The starting design is a 65-residue minibinder modelled against the sulfur reduction protein DsrE from an unclassified Candidatus Heimdallarchaeota. Its short strand pairs with the target's last strand, and its first and third helices cover the neighboring, largely hydrophobic surface. All structures, and all verdicts on whether binding rises, falls or holds, come from computation rather than measurement.

Target: MPQKILIMVTFGEDYPDRYEPPLHLATLSATLDTEVQMVYTMQGGLLLKKGTAQRVIAGVGKQPYIELVREVKEFGVKVYVCSPTLERYGLTKDDFIDEVDDIVGGMYAVTEALDADLVFTF

Starting design: KLKIVVNFEEILDDPELMEEFRRNVREMKREFQQDDELSPEDRAVIELLIIILEAFLDWWEEFRQ

Predicted structure:
């Protein structure tokens, strides 16, 4: 039975120094035969909007955010956006990149955090 | 079931907190290696945490210099 790891991302596009750490942690975790979920909450969900994810870059010469997300998904990482983000900003699932596996409710986030062995928050 | 939560929100932006955190990880590893009373389940989680944290901190130190 693989250990379960939950990574929560709460920051938006105004914090480019923080783009890479959660995604790198997800990749590291996935290489250790663990079940890894990333849940983007609060401003974090806005990073995964179509247009935004393709545009924002951590620094000169770096890949767009969407490419970082694609990399973690190649390791089997599941990527979710919390539904309150959609409700607050009047968004629908179609506003998010295809790499988002699902929109999840706040109770899903709480329940999965209670079930996870390790929880990392950014 | 052992559950561990690590909040990086404040640590990543503060070099002094990061260095303290790195020291705490080293101490946790030392104590873990000497503790023979942990359950197999708890031991597995702590081993996983140490591996992830050491690799993550090594990456962050090298990447952000």

Every swap is in the binder, and each mutant is compared with the best so far, called the working design.

## Mutant 1

Binder Asp13 forms a salt bridge with target Arg18, while binder Ala44 grazes target Gln3. Do D13Q and A44R raise, lower or preserve predicted binding?

They raise it, and both enter the working design. Gln13 gives up the bridge, but Arg44 rests against target Gln3 and hydrogen-bonds to the backbone of target Leu32. Arginine's reach may explain the gain, though neither swap is tested alone.

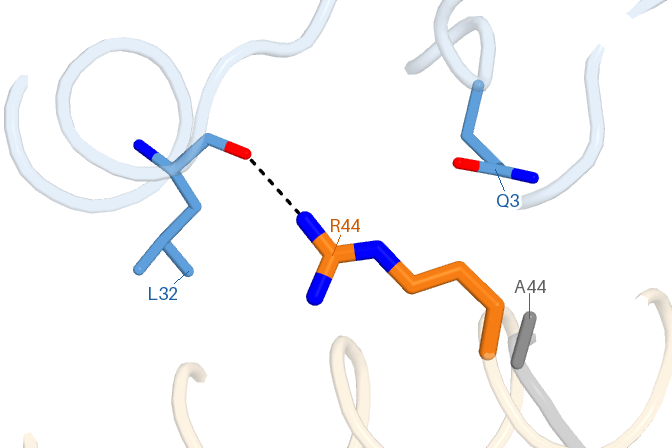
A44R beside target Gln3 and Leu32, with the old side chain gray, the new one orange and target residues blue. Here and below, any dashes link polar atoms that lie close in one sampled model; the discussion ignores those that don't recur across predictions.

## Mutant 2

On the binder's third helix, Leu48 contacts the target's Gln3, Leu32 and Thr34, and Phe56 its Pro21, Leu25, Leu28 and Phe122. Is the L48H, F56D mutant predicted to bind more strongly?

No, far more weakly. The mutant cannot be placed reliably on the target. Burying polar groups, especially charged aspartate, against greasy surface is probably costly.

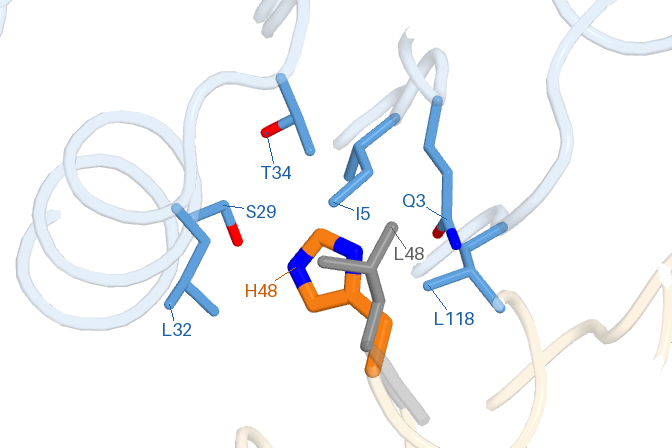
L48H with target Gln3, Leu32, Thr34 and Leu118.

## Mutant 3

Binder Lys3 hydrogen-bonds to the target backbone at Ala113, Leu114 and Ala116, while binder Glu41 has no lasting contact. Could K3R and E41R give a tighter modelled hold?

No, the hold stays similar. Arg3 bonds only to target Leu114. Arg41 forms a salt bridge with target Asp117, but binder Lys1 loses its own, and binder Arg44 loses its backbone bond. Gains and losses may cancel.

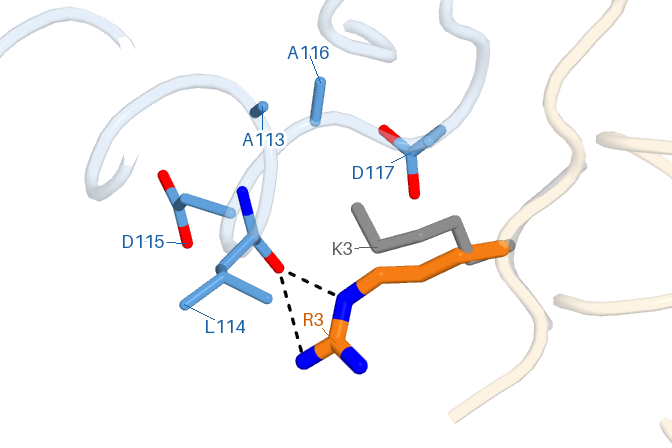
K3R beside the target stretch from Ala113 to Asp117.

## Mutant 4

E41H changes the same unengaged glutamate, and F56V shrinks the binder ring lying on target Pro21, Leu25, Leu28 and Phe122. Is predicted binding diminished?

Yes, diminished. His41 hydrogen-bonds to target Asp117, but Val56 keeps only target Leu25. Although binder Phe8 and Ile52 pick up contacts, valine probably leaves this broad patch underfilled.

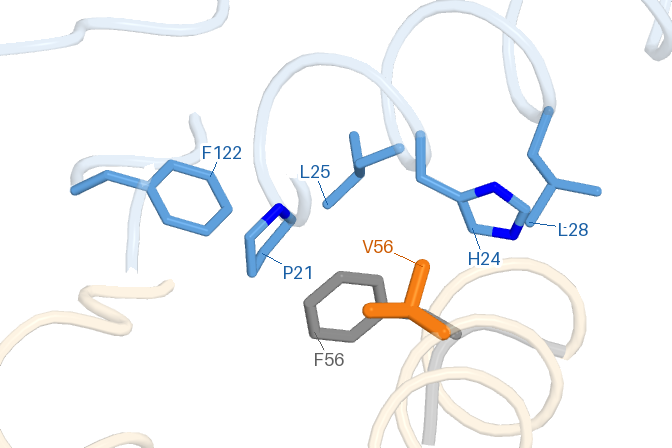
F56V among target Pro21, His24, Leu25, Leu28 and Phe122.

## Mutant 5

K3R again replaces the backbone-binding lysine, now with I51W, where the binder's isoleucine lies against target Leu32. Is this mutant worth pursuing?

Not for binding, which is predicted to be about unchanged. Trp51 reaches target Leu28 as well as Leu32, while Arg3 again bonds only to target Leu114. There seems to be room for the larger ring, without evident benefit.

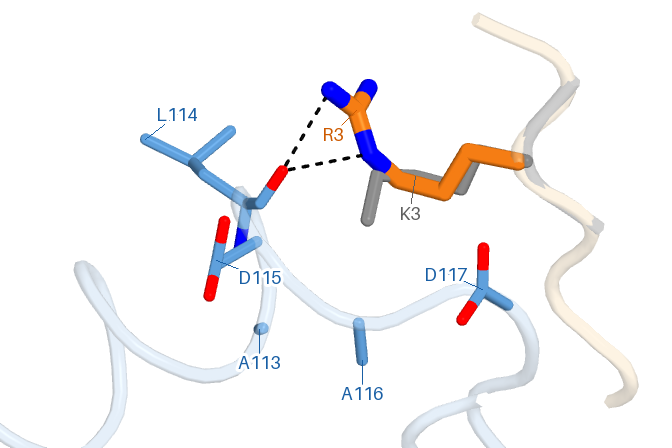
K3R with target Ala113, Leu114 and Ala116.

## Mutant 6

Binder Lys1 pairs with target Asp117, Phe56 covers the patch around target Leu25, and Trp59 lies on target Glu20, Pro21 and His24. What do K1R, F56L and W59F do to predicted binding?

They lower it sharply. Phe59 keeps the tryptophan's partners, but Arg1 loses the salt bridge and Leu56 only skims the target. Losing the ring at 56 is a likely cause, though the swaps are not separated.

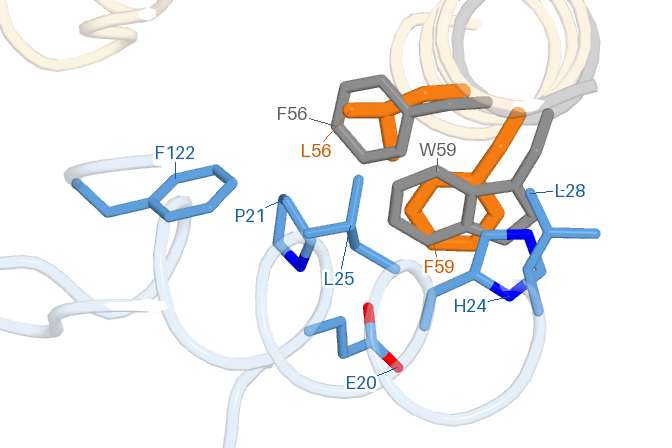
F56L and W59F with target Glu20, Pro21, His24, Leu25, Leu28 and Phe122.

## Mutant 7

Asn7, on the binder's strand, hydrogen-bonds to target Thr121, and Phe63, near the binder's end, leans on target Glu20. Is the N7D, F63L mutant a stronger binder in the model?

No, roughly equivalent. Asp7 keeps the hydrogen bond, and Leu63 just brushes target Glu20 and Lys62. The ring at this edge appears dispensable.

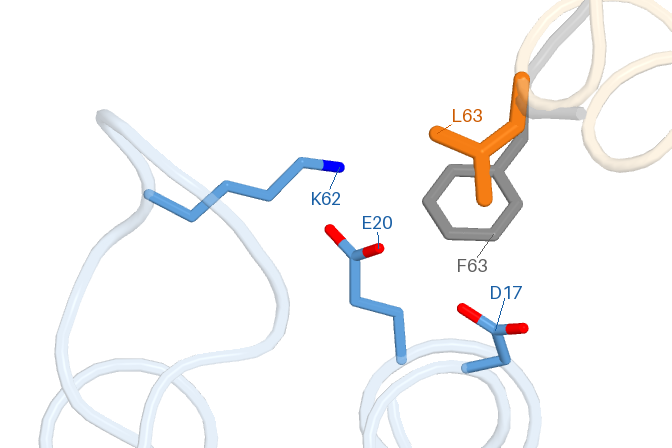
F63L near target Asp17, Glu20 and Lys62.

## Mutant 8

Binder Lys3 makes its backbone bonds around target Leu114, and Leu12, in the binder's first helix, touches target Pro21 and Phe122. Could K3E and L12V tighten the predicted hold?

No, it loosens. Glu3 loses those bonds, and the shorter Val12 no longer reaches target Pro21. Glutamate cannot donate hydrogen bonds to backbone carbonyls and may be repelled by target Asp115 and Asp117, but either swap could contribute.

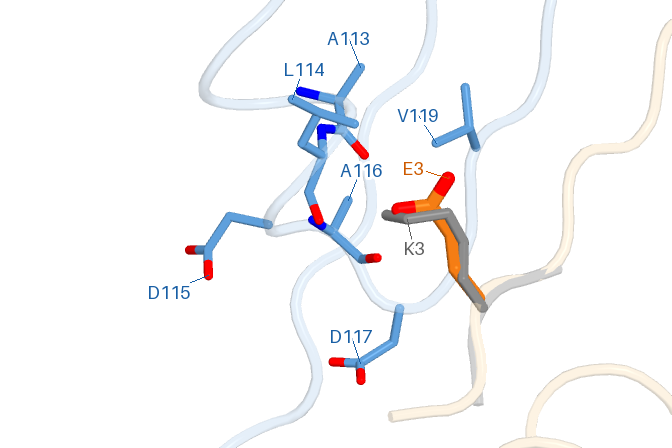
K3E beside target Ala113 to Asp117 and Val119.

## Mutant 9

Binder Glu41 still has no stable partner, and Val45, one helical turn along, sits against target Asp117 and Leu118. Do E41Y and V45T diminish computed binding?

No, they enhance it, and both join the working design. Tyr41 lies against target Gln3 and Asp117 and hydrogen-bonds with both. Thr45 keeps target Leu118 and adds a bond to Gln3. Side chains that combine packing with hydrogen bonding seem to suit this polar rim.

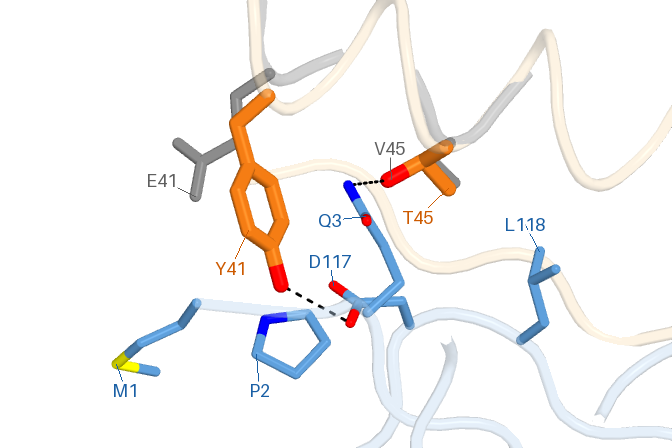
V45T and E41Y with target Gln3, Asp117 and Leu118.

## Mutant 10

Binder Ile4 pairs through its backbone with target Asp117 and Val119 and touches Leu118, while binder Tyr41 spans target Gln3 and Asp117. Is the I4V, Y41L mutant worth pursuing?

No, it is predicted to bind worse. Val4 retains the same contacts, whereas Leu41 hardly reaches target Gln3. Leucine's lack of a polar group is the likelier explanation.

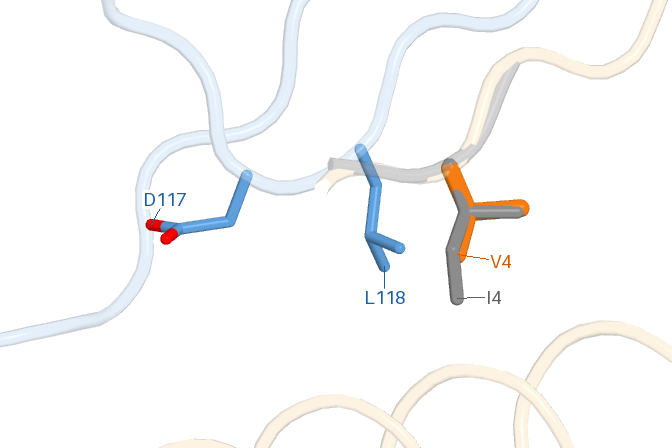
I4V beside target Asp117 and Leu118.

## Mutant 11

Binder Leu49 rests on target Leu118 and Phe120, and binder Phe63 on target Glu20. Do L49D and F63V raise, lower or preserve modelled binding?

They lower it greatly. Asp49 bonds to target Gln3 but leaves Phe120, Val63 loses contact, and binder Tyr41 slips off Gln3. A charge beside the target's hydrophobic strand residues is the probable problem.

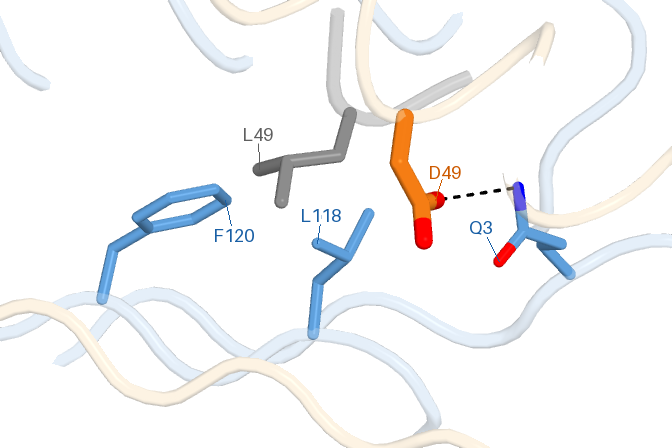
L49D with target Gln3, Leu118 and Phe120.

## Mutant 12

Binder Ile11 has no consistent target contact, Leu48 meets target Gln3, Leu32 and Thr34, and Phe63 meets target Glu20. Do I11L, L48V and F63I make a stronger predicted binder?

Yes, stronger, and all three pass into the working design. Leu11 stays off the target, Val48 keeps only target Thr34, and Ile63 grazes target Glu20. Binder Phe8 gains target Leu25, but contacts are mostly lost and do not explain the improvement.

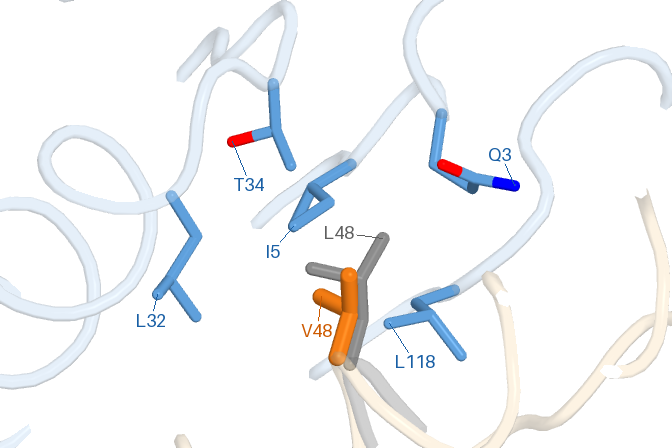
L48V with target Gln3, Leu32, Thr34 and Leu118.

## Mutant 13

Binder Tyr41 engages target Gln3 and Asp117, and binder Leu49 covers target Leu118 and Phe120. Could Y41H and L49G give a tighter computed hold?

No, it stays similar. His41 bonds to both of the tyrosine's partners. Gly49 scarcely touches the target, but binder Ile52 and Leu53 now reach target Phe120 and may compensate. Losing this side chain seems easier to tolerate than charging it.

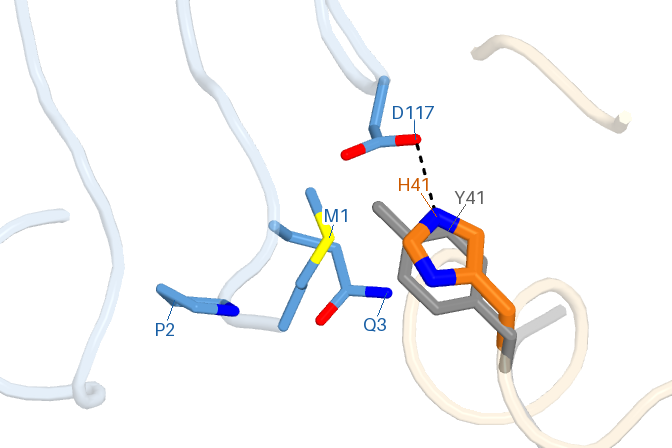
Y41H with target Met1, Pro2, Gln3 and Asp117.

## Mutant 14

Binder Lys1 bonds to the backbone of target Asp115 and pairs with Asp117, which binder Tyr41 also contacts. Do K1R and Y41H diminish predicted binding?

No, it is essentially undiminished. Arg1 only brushes target Asp117, while His41 keeps bonds to target Gln3 and Asp117. The terminal salt bridge appears to matter little.

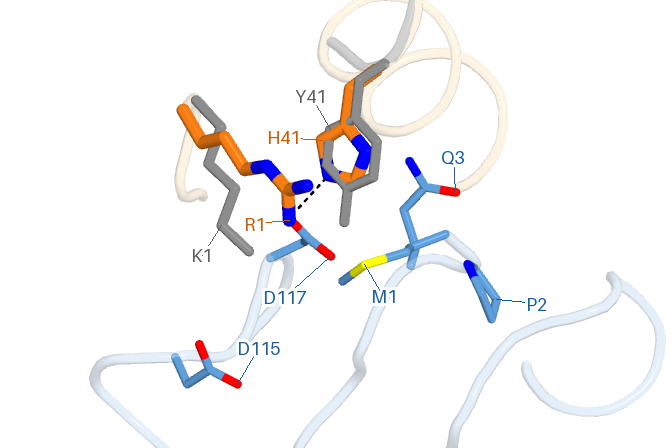
Y41H and K1R with target Gln3, Asp115 and Asp117.

## Mutant 15

Binder Leu2 grazes target Asp117, and binder Val48 touches target Thr34. Is the L2I, V48L mutant worth pursuing?

Not for binding, where the prediction hardly moves. Ile2 remains marginal, and the restored Leu48 regains target Gln3 and Leu32. This suggests that valine at 48 was not by itself behind the gain in mutant 12.

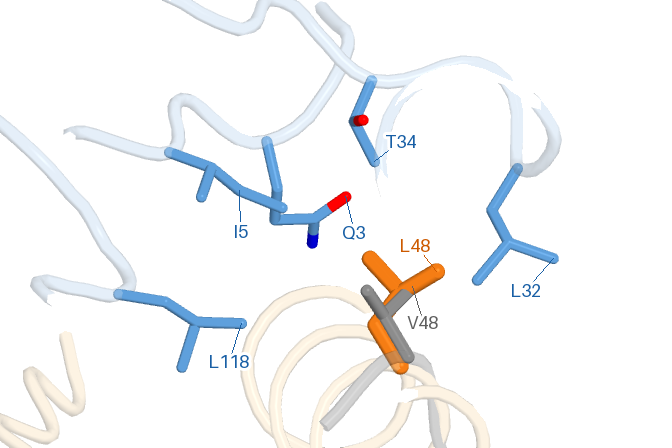
V48L with target Gln3, Leu32, Thr34 and Leu118.

## Mutant 16

Binder Lys1 holds target Asp115 and Asp117, while binder Asn7 now only skims target Thr121. How do K1R and N7D affect predicted binding?

They preserve it. Arg1 has no lasting contact, and Asp7 hydrogen-bonds to target Thr121. Both positions seem tolerant, although opposing effects could cancel.

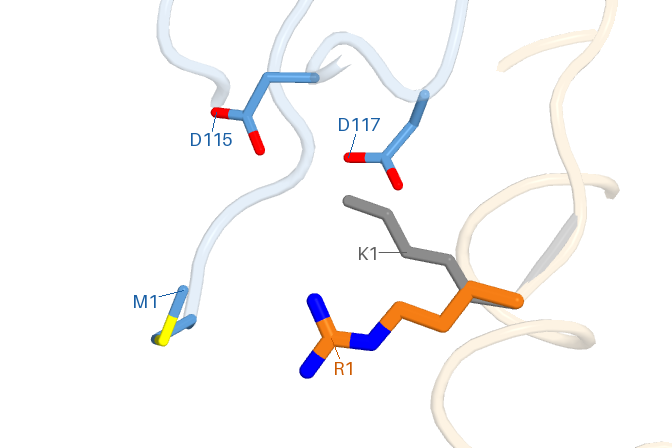
K1R near target Met1, Asp115 and Asp117.

## Mutant 17

Met28, in the binder's second helix, makes no regular target contact, and binder Tyr41 lies across target Gln3 and Asp117. Is the M28L, Y41H mutant expected to bind more strongly?

No, about equally. Binder Leu28 also stays clear of the target, and His41 again bonds to target Gln3 and Asp117. Histidine appears to be an adequate stand-in for tyrosine.

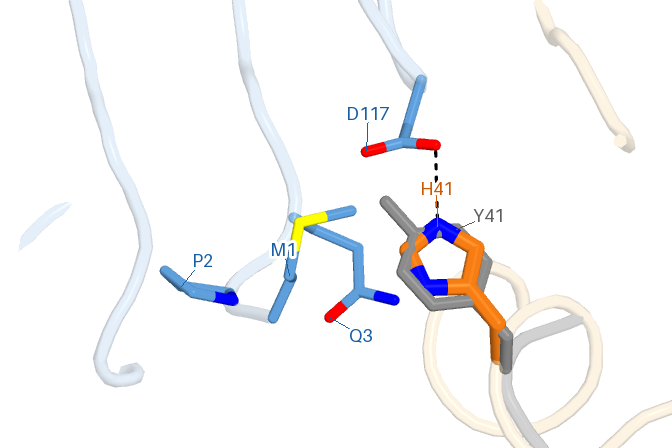
Y41H beside target Gln3 and Asp117.

## What the target wants

The best design overall is mutant 12, which carries I11L, D13Q, E41Y, A44R, V45T, L48V and F63I. Its interface is modelled with confidence, and it is predicted to bind far better than the start.

Final design: KLKIVVNFEELLQDPELMEEFRRNVREMKREFQQDDELSPYDRRTIEVLIIILEAFLDWWEEIRQ

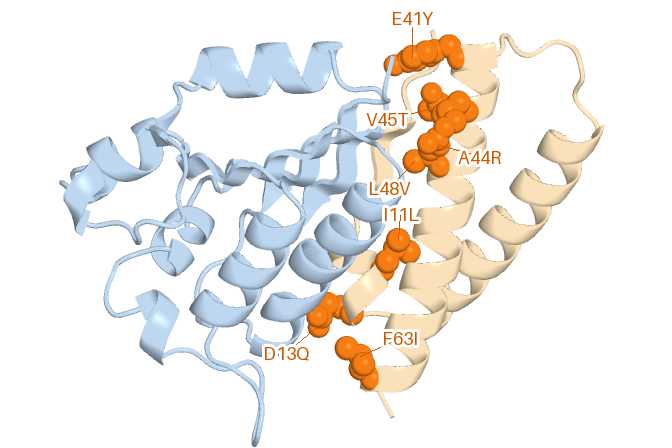
The final complex, with the target pale blue, the binder pale orange and side chains that differ from the start as orange spheres.

The predictions favor a paired strand with hydrophobic packing beside it. Binder residues 4, 6 and 8 make backbone bonds to target Asp117, Val119 and Thr121. Binder Phe8, Leu12, Ile52, Phe56 and Trp59 cover the surface around target Pro21, Leu25, Phe120 and Phe122. A large aromatic is favored at 56, since every mutant replacing it fares worse, though always alongside other swaps.

At the polar rim, the predictions favor hydrogen-bonding side chains on the binder: tyrosine or histidine at 41, arginine at 44, threonine at 45, and lysine or arginine at 3. Position 48 accepts valine or leucine, and 1, 7 and 63 appear forgiving. The changes to avoid, judging from combined swaps, are acidic residues at 3, 49 or 56, leucine in place of Tyr41, and possibly histidine at 48 or a shorter side chain at 12.